Designing a minibinder against a deazaflavin-dependent nitroreductase

The target is the deazaflavin-dependent nitroreductase from Mycobacteriales.

Target sequence: MSGAEQIGHGKTVFANRAELDAFNEDVVAQLRRTGGVVEEGPYAGADRFLVLHSVGAKSGEPRQTPLFYLDVEGRWYLIGSFWGNQKHPAWVYNLLAHPNVRIEVKGQTLEAVARELEAEEREEIWARLVETAPNFAEYQAKTDRRIRLFELVR

Starting binder sequence: QEYLTEFEEDIYESLEQLIEAAILYGAKIVEIDGKVYHINRKGKWYPLDPKYFVFDENGRAYLR

Co-folded model of the target and the binder:
């Protein structure tokens, strides 16, 4: 019914704010129905996916960003890989400015604090990430910035 | 530079997830005759705005 159903109908994905919002709303609806799996659309098959509800660093406006997350023994991490681009993803800056967030994960809506990992802890989690998804080592090799990791602490 | 709008910030966030979908969930991003598409794991095609992408000589997509 929404703009998500219009995405493949000759229009570019995310052509304007309304279409982006409709797309994200549809992803959220799918995650809620399934308890954590995106079944249709561009993200079809995603099962390690959460919705980050954050506040724009500049605007102060609510943001809703579906993201991959890493689960290590019940602790949840976000990876600011931006596929090895020289820039950090925008949500990294949003989390730095506004660390109190809400997340939707595994059919639940929870409040969390985004805590950036440092030093030895960051390296331990990075190693676990690369074991799971070796492509993240390729991303790090493509950029001069250190890819930033955040735990979502409840 | 103050200069990314909130829409542009949000679009880049969503585009990152499309790139990750290509890596983790069997999707891909292709360029055909100057047009760009995301093809999900089910083989469905979604047009993308070419201005956000650069392709190398091997056809790999990079976010601008």
């Amino acid at each position: 019914m929404s703009g998500a159903e219009q995405i493949g109908h000759g229009k570019t994905v995310f052509a304007n704010r309304a279409e982006l919002d409709a797309f994200n709303e549809d992803v959220v609806a799918q995650l809620r129905r399934t308890g954590g799996v995106v079944e249709e659309g561009p993200y079809a098959g995603a099962d390690r996916f959460l919705v980050l509800h954050s506040v724009g660093a500049k605007s102060g406006e609510p943001r809703q960003t579906p993201l991959f997350y890493l689960d290590v023994e019940g602790r949840w991490y976000l990876i600011g890989s931006f596929w090895g681009n020289q820039k950090h993803p925008a949500w990294v800056y949003n989390l730095l400015a506004h660390p109190n967030v809400r997340i939707e994960v595994k059919g639940q809506t929870l409040e969390a604090v985004a805590r950036e990992l440092e030093a030895e802890e960051r390296e331990e989690i990075w190693a676990r990430l690369v074991e799971t998804a070796p492509n993240f080592a390729e991303y790090q090799a493509k950029t001069d910035r250190r890819i930033r990791l955040f735990e979502l602490v409840r | 530079q103050e200069y990314l709008t909130e829409f542009e910030e949000d679009i880049y966030e969503s585009l990152e997830q499309l790139i990750e979908a290509a890596i983790l969930y069997g999707a891909k991003i292709v360029e055909i005759d100057g047009k760009v598409y995301h093809i999900n794991r089910k083989g469905k095609w979604y047009p993308l705005d070419p201005k956000y992408f650069v392709f190398d000589e091997n056809g790999r997509a990079y976010l601008r």

Every structure and every effect reported here comes from a computational prediction, and none has been measured.

Is any binding benefit expected from mutating the starting binder from A to M at position 21? Yes, a predicted benefit. A21, in the binder's first helix, only grazes the target's P42. Methionine reaches farther and lies against the target's Y43, A46 and F68. Its flexible, nonpolar side chain suits aromatic surroundings, and it probably fills space that alanine leaves empty. This variant becomes the parent sequence.

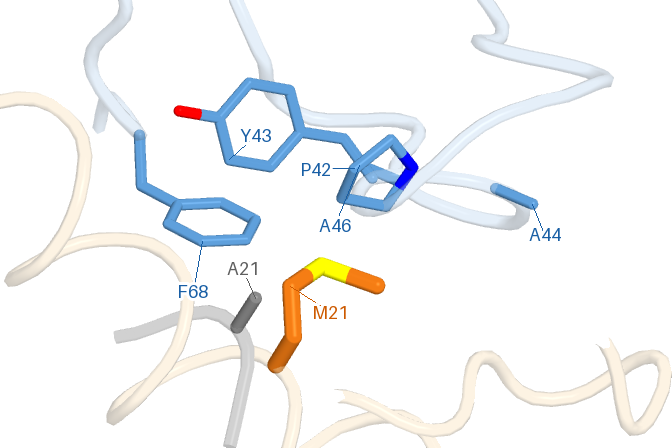
A to M at position 21 beside the target's P42, Y43, A46 and F68, with the old side chain in gray, the new one in orange and target residues in blue. Throughout, dashed lines are the polar contacts of just the one model drawn; a bond that most other predictions lack is treated as absent in the text.

What is the net effect on binding when the parent sequence takes both L to Q at position 24 and N to L at position 40? A large predicted loss. The binder's L24, in the first helix, has no stable contact with the target in this parent. Its N40, in the second strand, hydrogen bonds to the backbone of the target's G41 and rests against P42 and A44. Leucine's side chain cannot make such a bond, which may matter, but the variant cannot be placed reliably on the target and neither mutation is tested alone. Both are discarded.

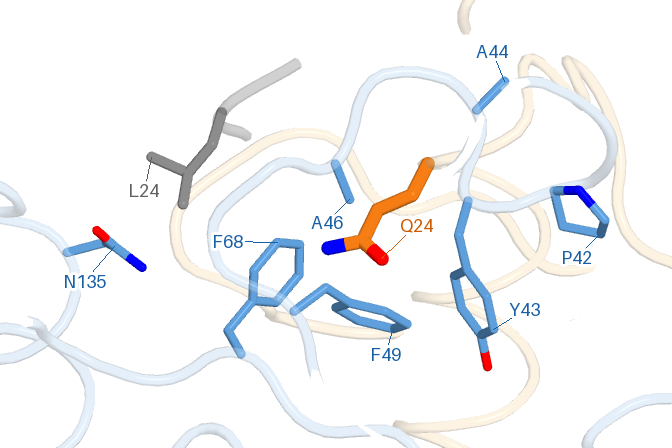
L to Q at position 24, with the variant laid onto the parent's pose near the target's F49, F68 and N135.

How does E to L at position 20 compare with the parent sequence? It probably matches the parent. The binder's E20, in the first helix, touches the target's F68, F136 and Y139 and hydrogen bonds to N135 and Y139. Leucine keeps the contacts with the two phenylalanines and gives up the hydrogen bonds. A nonpolar side chain among aromatic rings may compensate for those bonds, so the site seems to accept either chemistry. The parent keeps E20.

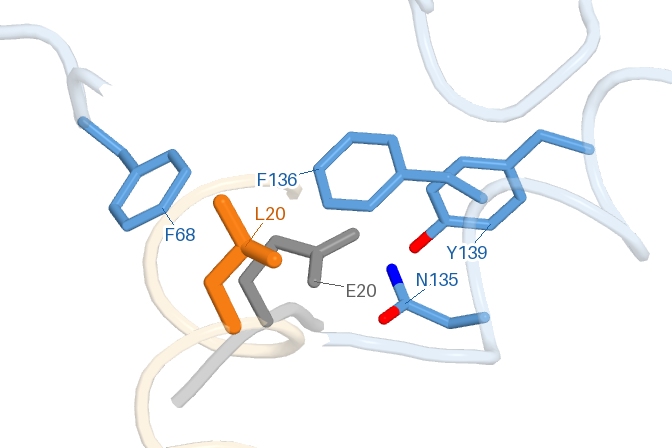
E to L at position 20 with the target's F68, N135, F136 and Y139.

What's the likely effect of L to M at position 24? Likely a loss in binding. Methionine reaches the target's F68, which the binder's L24 does not steadily touch here. Farther along the helix, the binder's E9 trades a salt bridge with the target's R63 for one with K87, and the binder's E6 and E13 lose contact with the target's R63 and T65, respectively. These shifts do not clearly explain the result, but they show that an added contact need not improve a design. L24 stays.

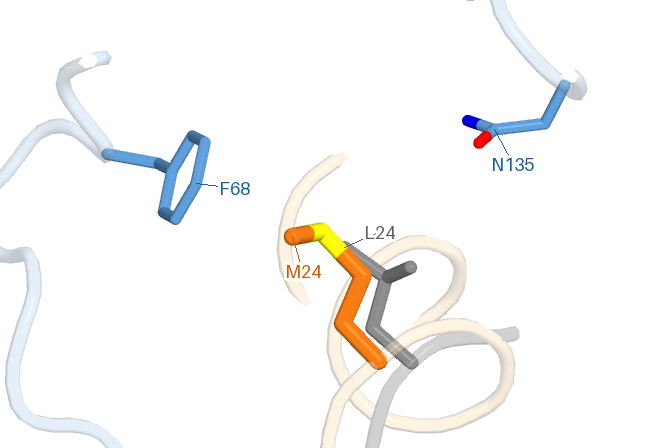
L to M at position 24 near the target's F68 and N135.

True or false: compared with the parent sequence, L to E at position 63 changes binding very little? False; predicted binding deteriorates sharply. The binder's L63, in its fifth strand, lies against the target's W83. With glutamate there, no dependable bound arrangement emerges. A plausible reason is that a charged carboxylate, which favors water, is a poor substitute for leucine against the broad, largely nonpolar tryptophan ring. The mutation is dropped.

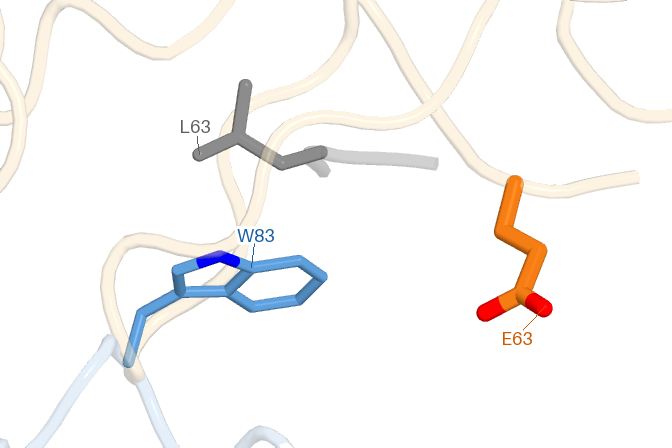
L to E at position 63, with the variant laid onto the parent's pose beside the target's W83.

What impact does E to Y at position 13 have on binding strength? Predicted binding strength is essentially unaffected. The binder's E13, in the first helix, touches the target's T65, F82, P89 and W91 and hydrogen bonds to the backbone of A90 and W91. Tyrosine covers the same residues and retains the bond to A90, though not the one to W91. The negative charge therefore appears dispensable, and an aromatic ring offers no evident advantage. The parent sequence is unchanged.

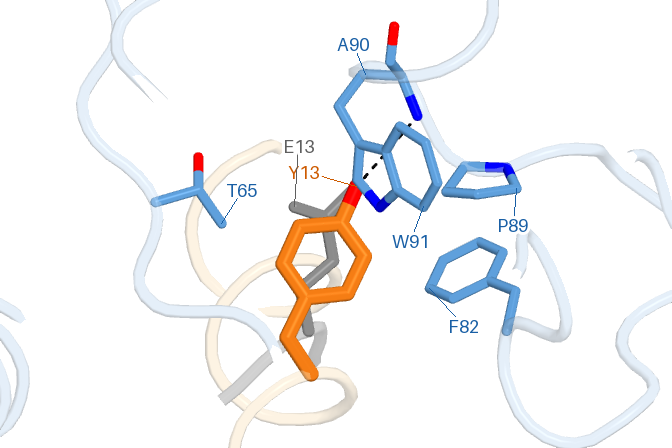
E to Y at position 13 with the target's T65, F82, P89, A90 and W91.

Is there any binding benefit from Y to S at position 25? None; it is a predicted liability. The binder's Y25, in the loop after the first helix, spreads over the target's G45, A46 and F68 and hydrogen bonds to D47. Serine only brushes the target's A44 and G45. It still has a hydroxyl, but apparently lacks both the length to deliver it to D47 and the ring to cover this surface. Y25 is retained.

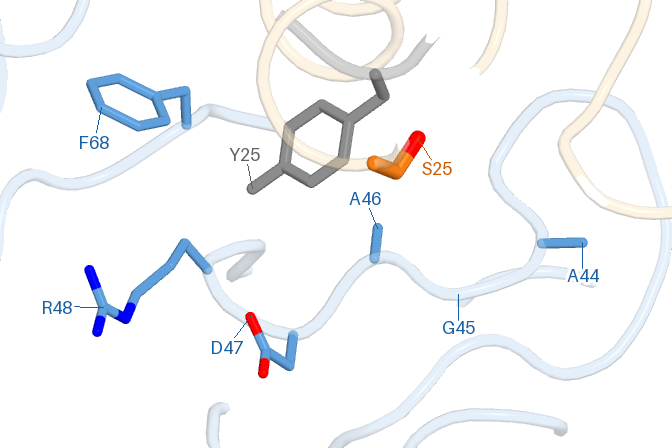
Y to S at position 25 with the target's A44, G45, A46, D47 and F68.

What is the net effect on binding when the parent sequence is altered by S to V at position 14? A predicted net gain. The binder's S14, in the first helix, makes a hydrogen bond from its backbone to the target's Y43. Valine instead presses against the target's F23, and nearby the binder's D10 gains contact with the target's L20. A small, branched hydrocarbon probably suits this greasy patch better than a hydroxyl does. This variant, carrying V14 and M21, is the new parent sequence.

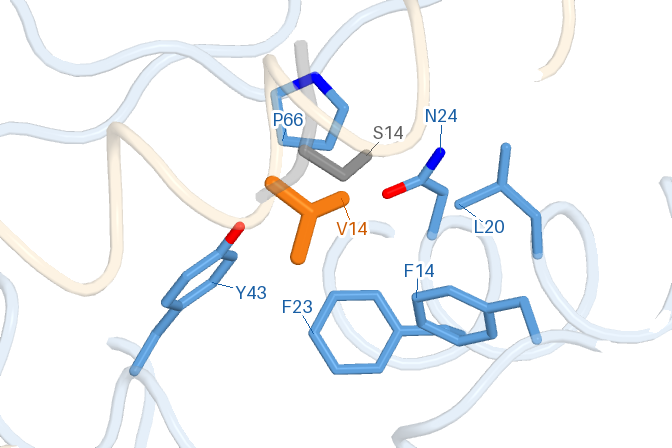
S to V at position 14 among the target's F14, L20, F23 and Y43.

How does a variant with I to L at position 11 and E to L at position 13 compare with the parent sequence? It probably outperforms the parent. Both positions are in the binder's first helix. I11 touches the target's F14, and leucine adds the target's L20. In this parent E13 leans on the target's W91, and leucine adds L67. The binder's V14 also comes to touch the target's L20, and its Q17 gains a hydrogen bond to the target's Y43. Broader nonpolar contact along the helix is a reasonable explanation, although the credit cannot be divided between the mutations. Both are carried into the parent sequence.

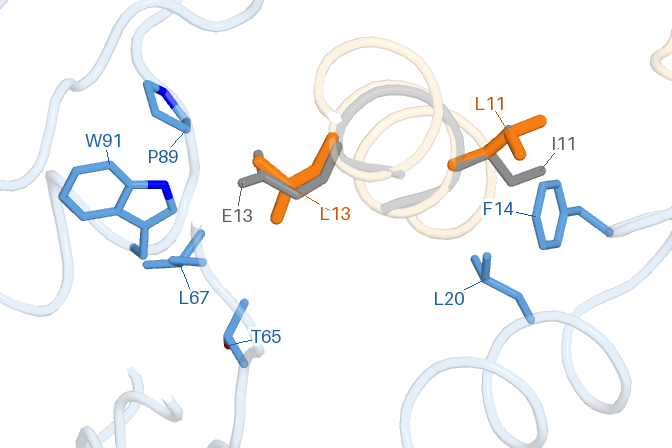
I to L at position 11 and E to L at position 13 with the target's F14, L20, L67 and W91.

What's the likely effect of V to A at position 14 together with N to M at position 40? Likely a large loss in binding. The binder's V14 now nestles among the target's F14, L20 and F23, while its N40 hydrogen bonds to the backbone of the target's G41 and touches A44. Alanine offers less nonpolar surface, and methionine lacks asparagine's amide. Either could contribute, and the variant's position on the target is too uncertain to show new contacts. Neither mutation is kept.

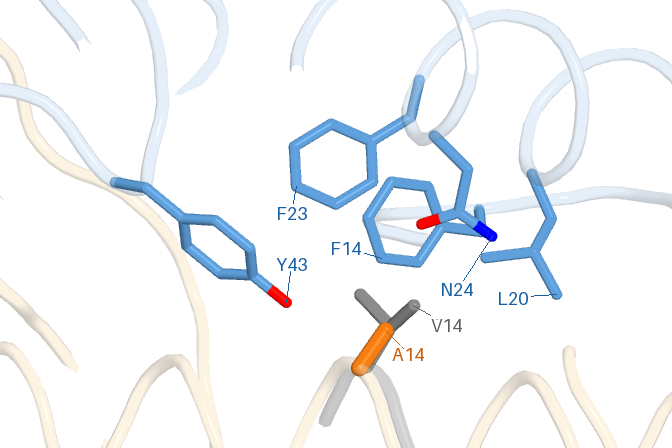
V to A at position 14 near the target's F14, L20, F23 and Y43.

True or false: V to G at position 14, on its own, changes binding very little? False; predicted binding deteriorates. Glycine gives up valine's contacts with the target's F14, L20 and F23, and makes only a backbone hydrogen bond to Y43, as serine did. It probably leaves a gap and may also loosen the helix. Yet removing the whole side chain costs less than the preceding double mutation, which casts suspicion on the replacement of the binder's N40 without proving it responsible. V14 stays.

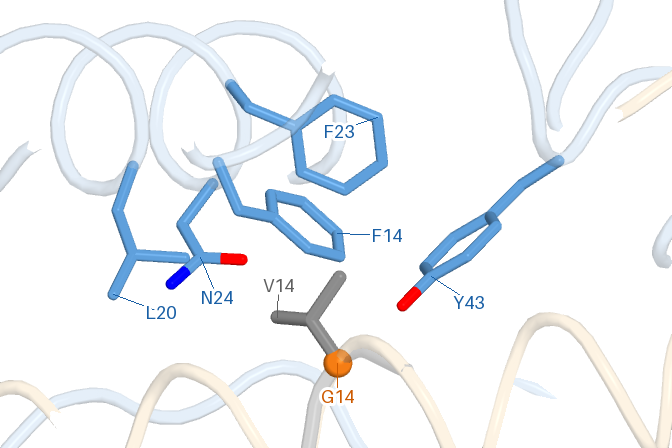
V to G at position 14 among the target's F14, L20, F23 and Y43.

What impact do I to A at position 19 and K to L at position 44 have together? Predicted binding strength decreases greatly. The binder's I19, in the first helix, only skims the target's N135 and Y139, and alanine makes no lasting contact. The binder's K44, in the third strand, has no regular partner on the target, whereas leucine meets Q6 and G8. Elsewhere, the binder's L11 loses the target's L20 and its V14 loses the target's F14, while other contacts form. The mutated residues' own contacts do not explain so large a drop; a disturbance of the binder's fold is one possibility. Both mutations are set aside.

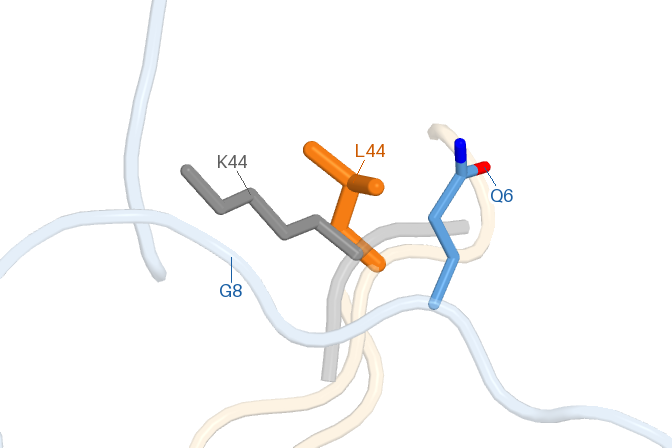
K to L at position 44 beside the target's Q6 and G8.

Is any binding benefit expected from L to W at position 63? None; the prediction marks it as a liability. Tryptophan still meets the target's W83, but the hydrogen bond from the backbone of the binder's L63 to the target's K142 disappears. Contacts also reshuffle, with the binder's Y12 moving from the target's W83 to F82. The bulky ring may crowd this corner. Taken with the glutamate variant, this suggests a preference for a nonpolar side chain of moderate size, and L63 remains.

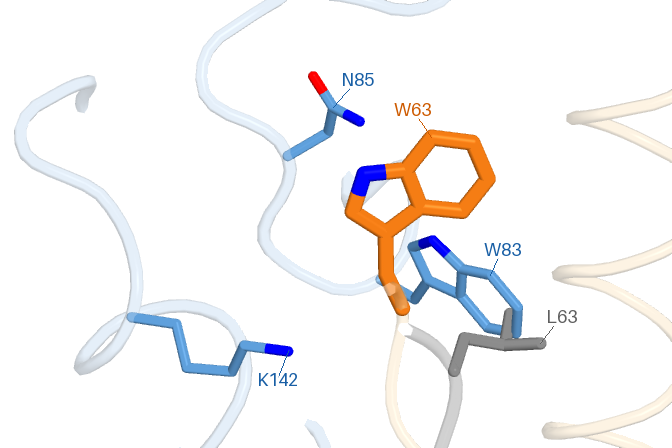
L to W at position 63 with the target's W83, N85 and K142.

What is the net effect on binding of Q to V at position 1? No net effect is predicted. The binder's Q1, in the loop at its N terminus, has only a glancing contact with the target's N85, and valine has no consistent contact. The position seems too peripheral for this swap to matter, and the parent keeps Q1.

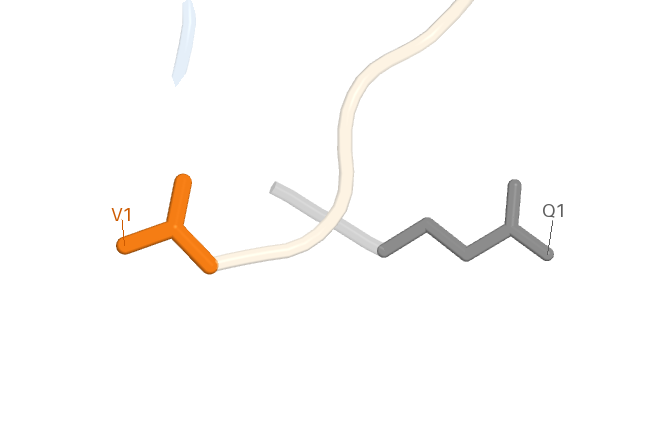
Q to V at position 1, with the parent laid onto the variant's pose and no target residue close enough to be drawn.

How does F to Y at position 7 compare with the parent sequence? It probably matches the parent. The binder's F7, in the first helix, sits against the target's N16, R17 and L20. Tyrosine preserves those contacts and adds hydrogen bonds to the backbone of the target's F14 and A15. The new bonds may merely repay the cost of taking the hydroxyl out of water, leaving the shared ring to do the work. F7 is retained.

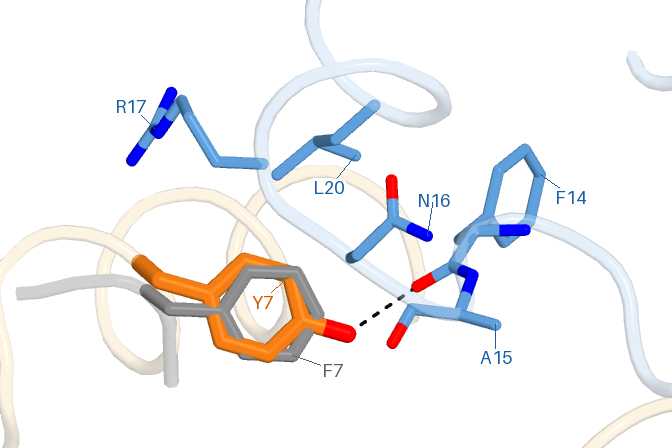
F to Y at position 7 with the target's F14, A15, N16, R17 and L20.

What's the likely effect of Y to W at position 62? Likely no real change in binding. The binder's Y62, in the fifth strand, makes marginal contact with the target's E138. Tryptophan lies more fully against E138 and reaches the target's Y139, but this added surface, perhaps because it is at the rim of the interface, brings no predicted advantage. The mutation is not adopted.

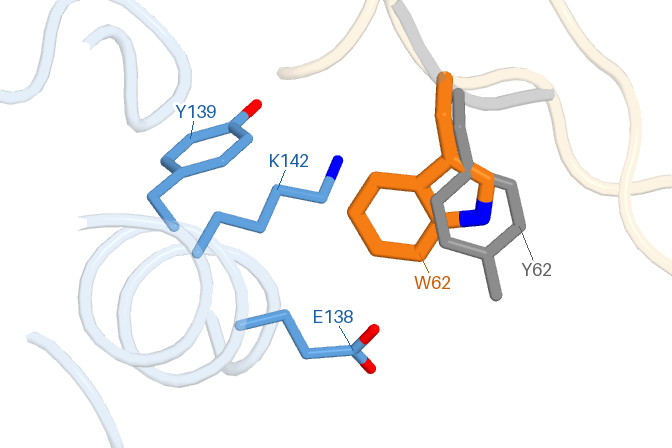
Y to W at position 62 near the target's E138, Y139 and K142.

The best design overall combines I to L at position 11, E to L at position 13, S to V at position 14 and A to M at position 21. It is predicted to bind far better than the starting binder, and its interface is modelled with confidence.

Final binder sequence: QEYLTEFEEDLYLVLEQLIEMAILYGAKIVEIDGKVYHINRKGKWYPLDPKYFVFDENGRAYLR

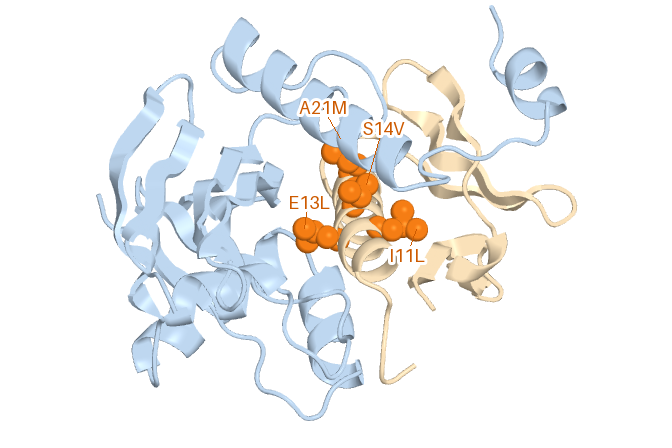
The whole final complex, with the target in pale blue, the binder in pale orange and the side chains that differ from the start as orange spheres.

Against this target, the predictions favor a first helix that presents well-fitted nonpolar side chains. Binder position 14 does better with valine than with serine or glycine against the target's F14, L20 and F23, and position 21 benefits from methionine's reach toward the target's Y43, A46 and F49. Leucines at binder positions 11 and 13 are favored as a pair, the first facing the target's F14 and L20 and the second its L67 and W91. Around the helix, the predictions favor tyrosine at position 25 for the target's G45 to D47 loop, leucine at 63 against the target's W83, and leucine over methionine at 24.

Polar contacts frame this core. The binder's D10 pairs with the target's R17 and R63, and its E16 and Q17 hydrogen bond to the target's backbone, though none of these is tested by mutation. The binder's N40 is prudent to keep, since both variants that replace it fare far worse, each with a second mutation. Binder positions 1, 7, 20 and 62 tolerate the substitutions tried. The predictions argue against very small side chains at 14 or 25, negative charge or extra bulk at 63, and the combination of alanine at 19 with leucine at 44.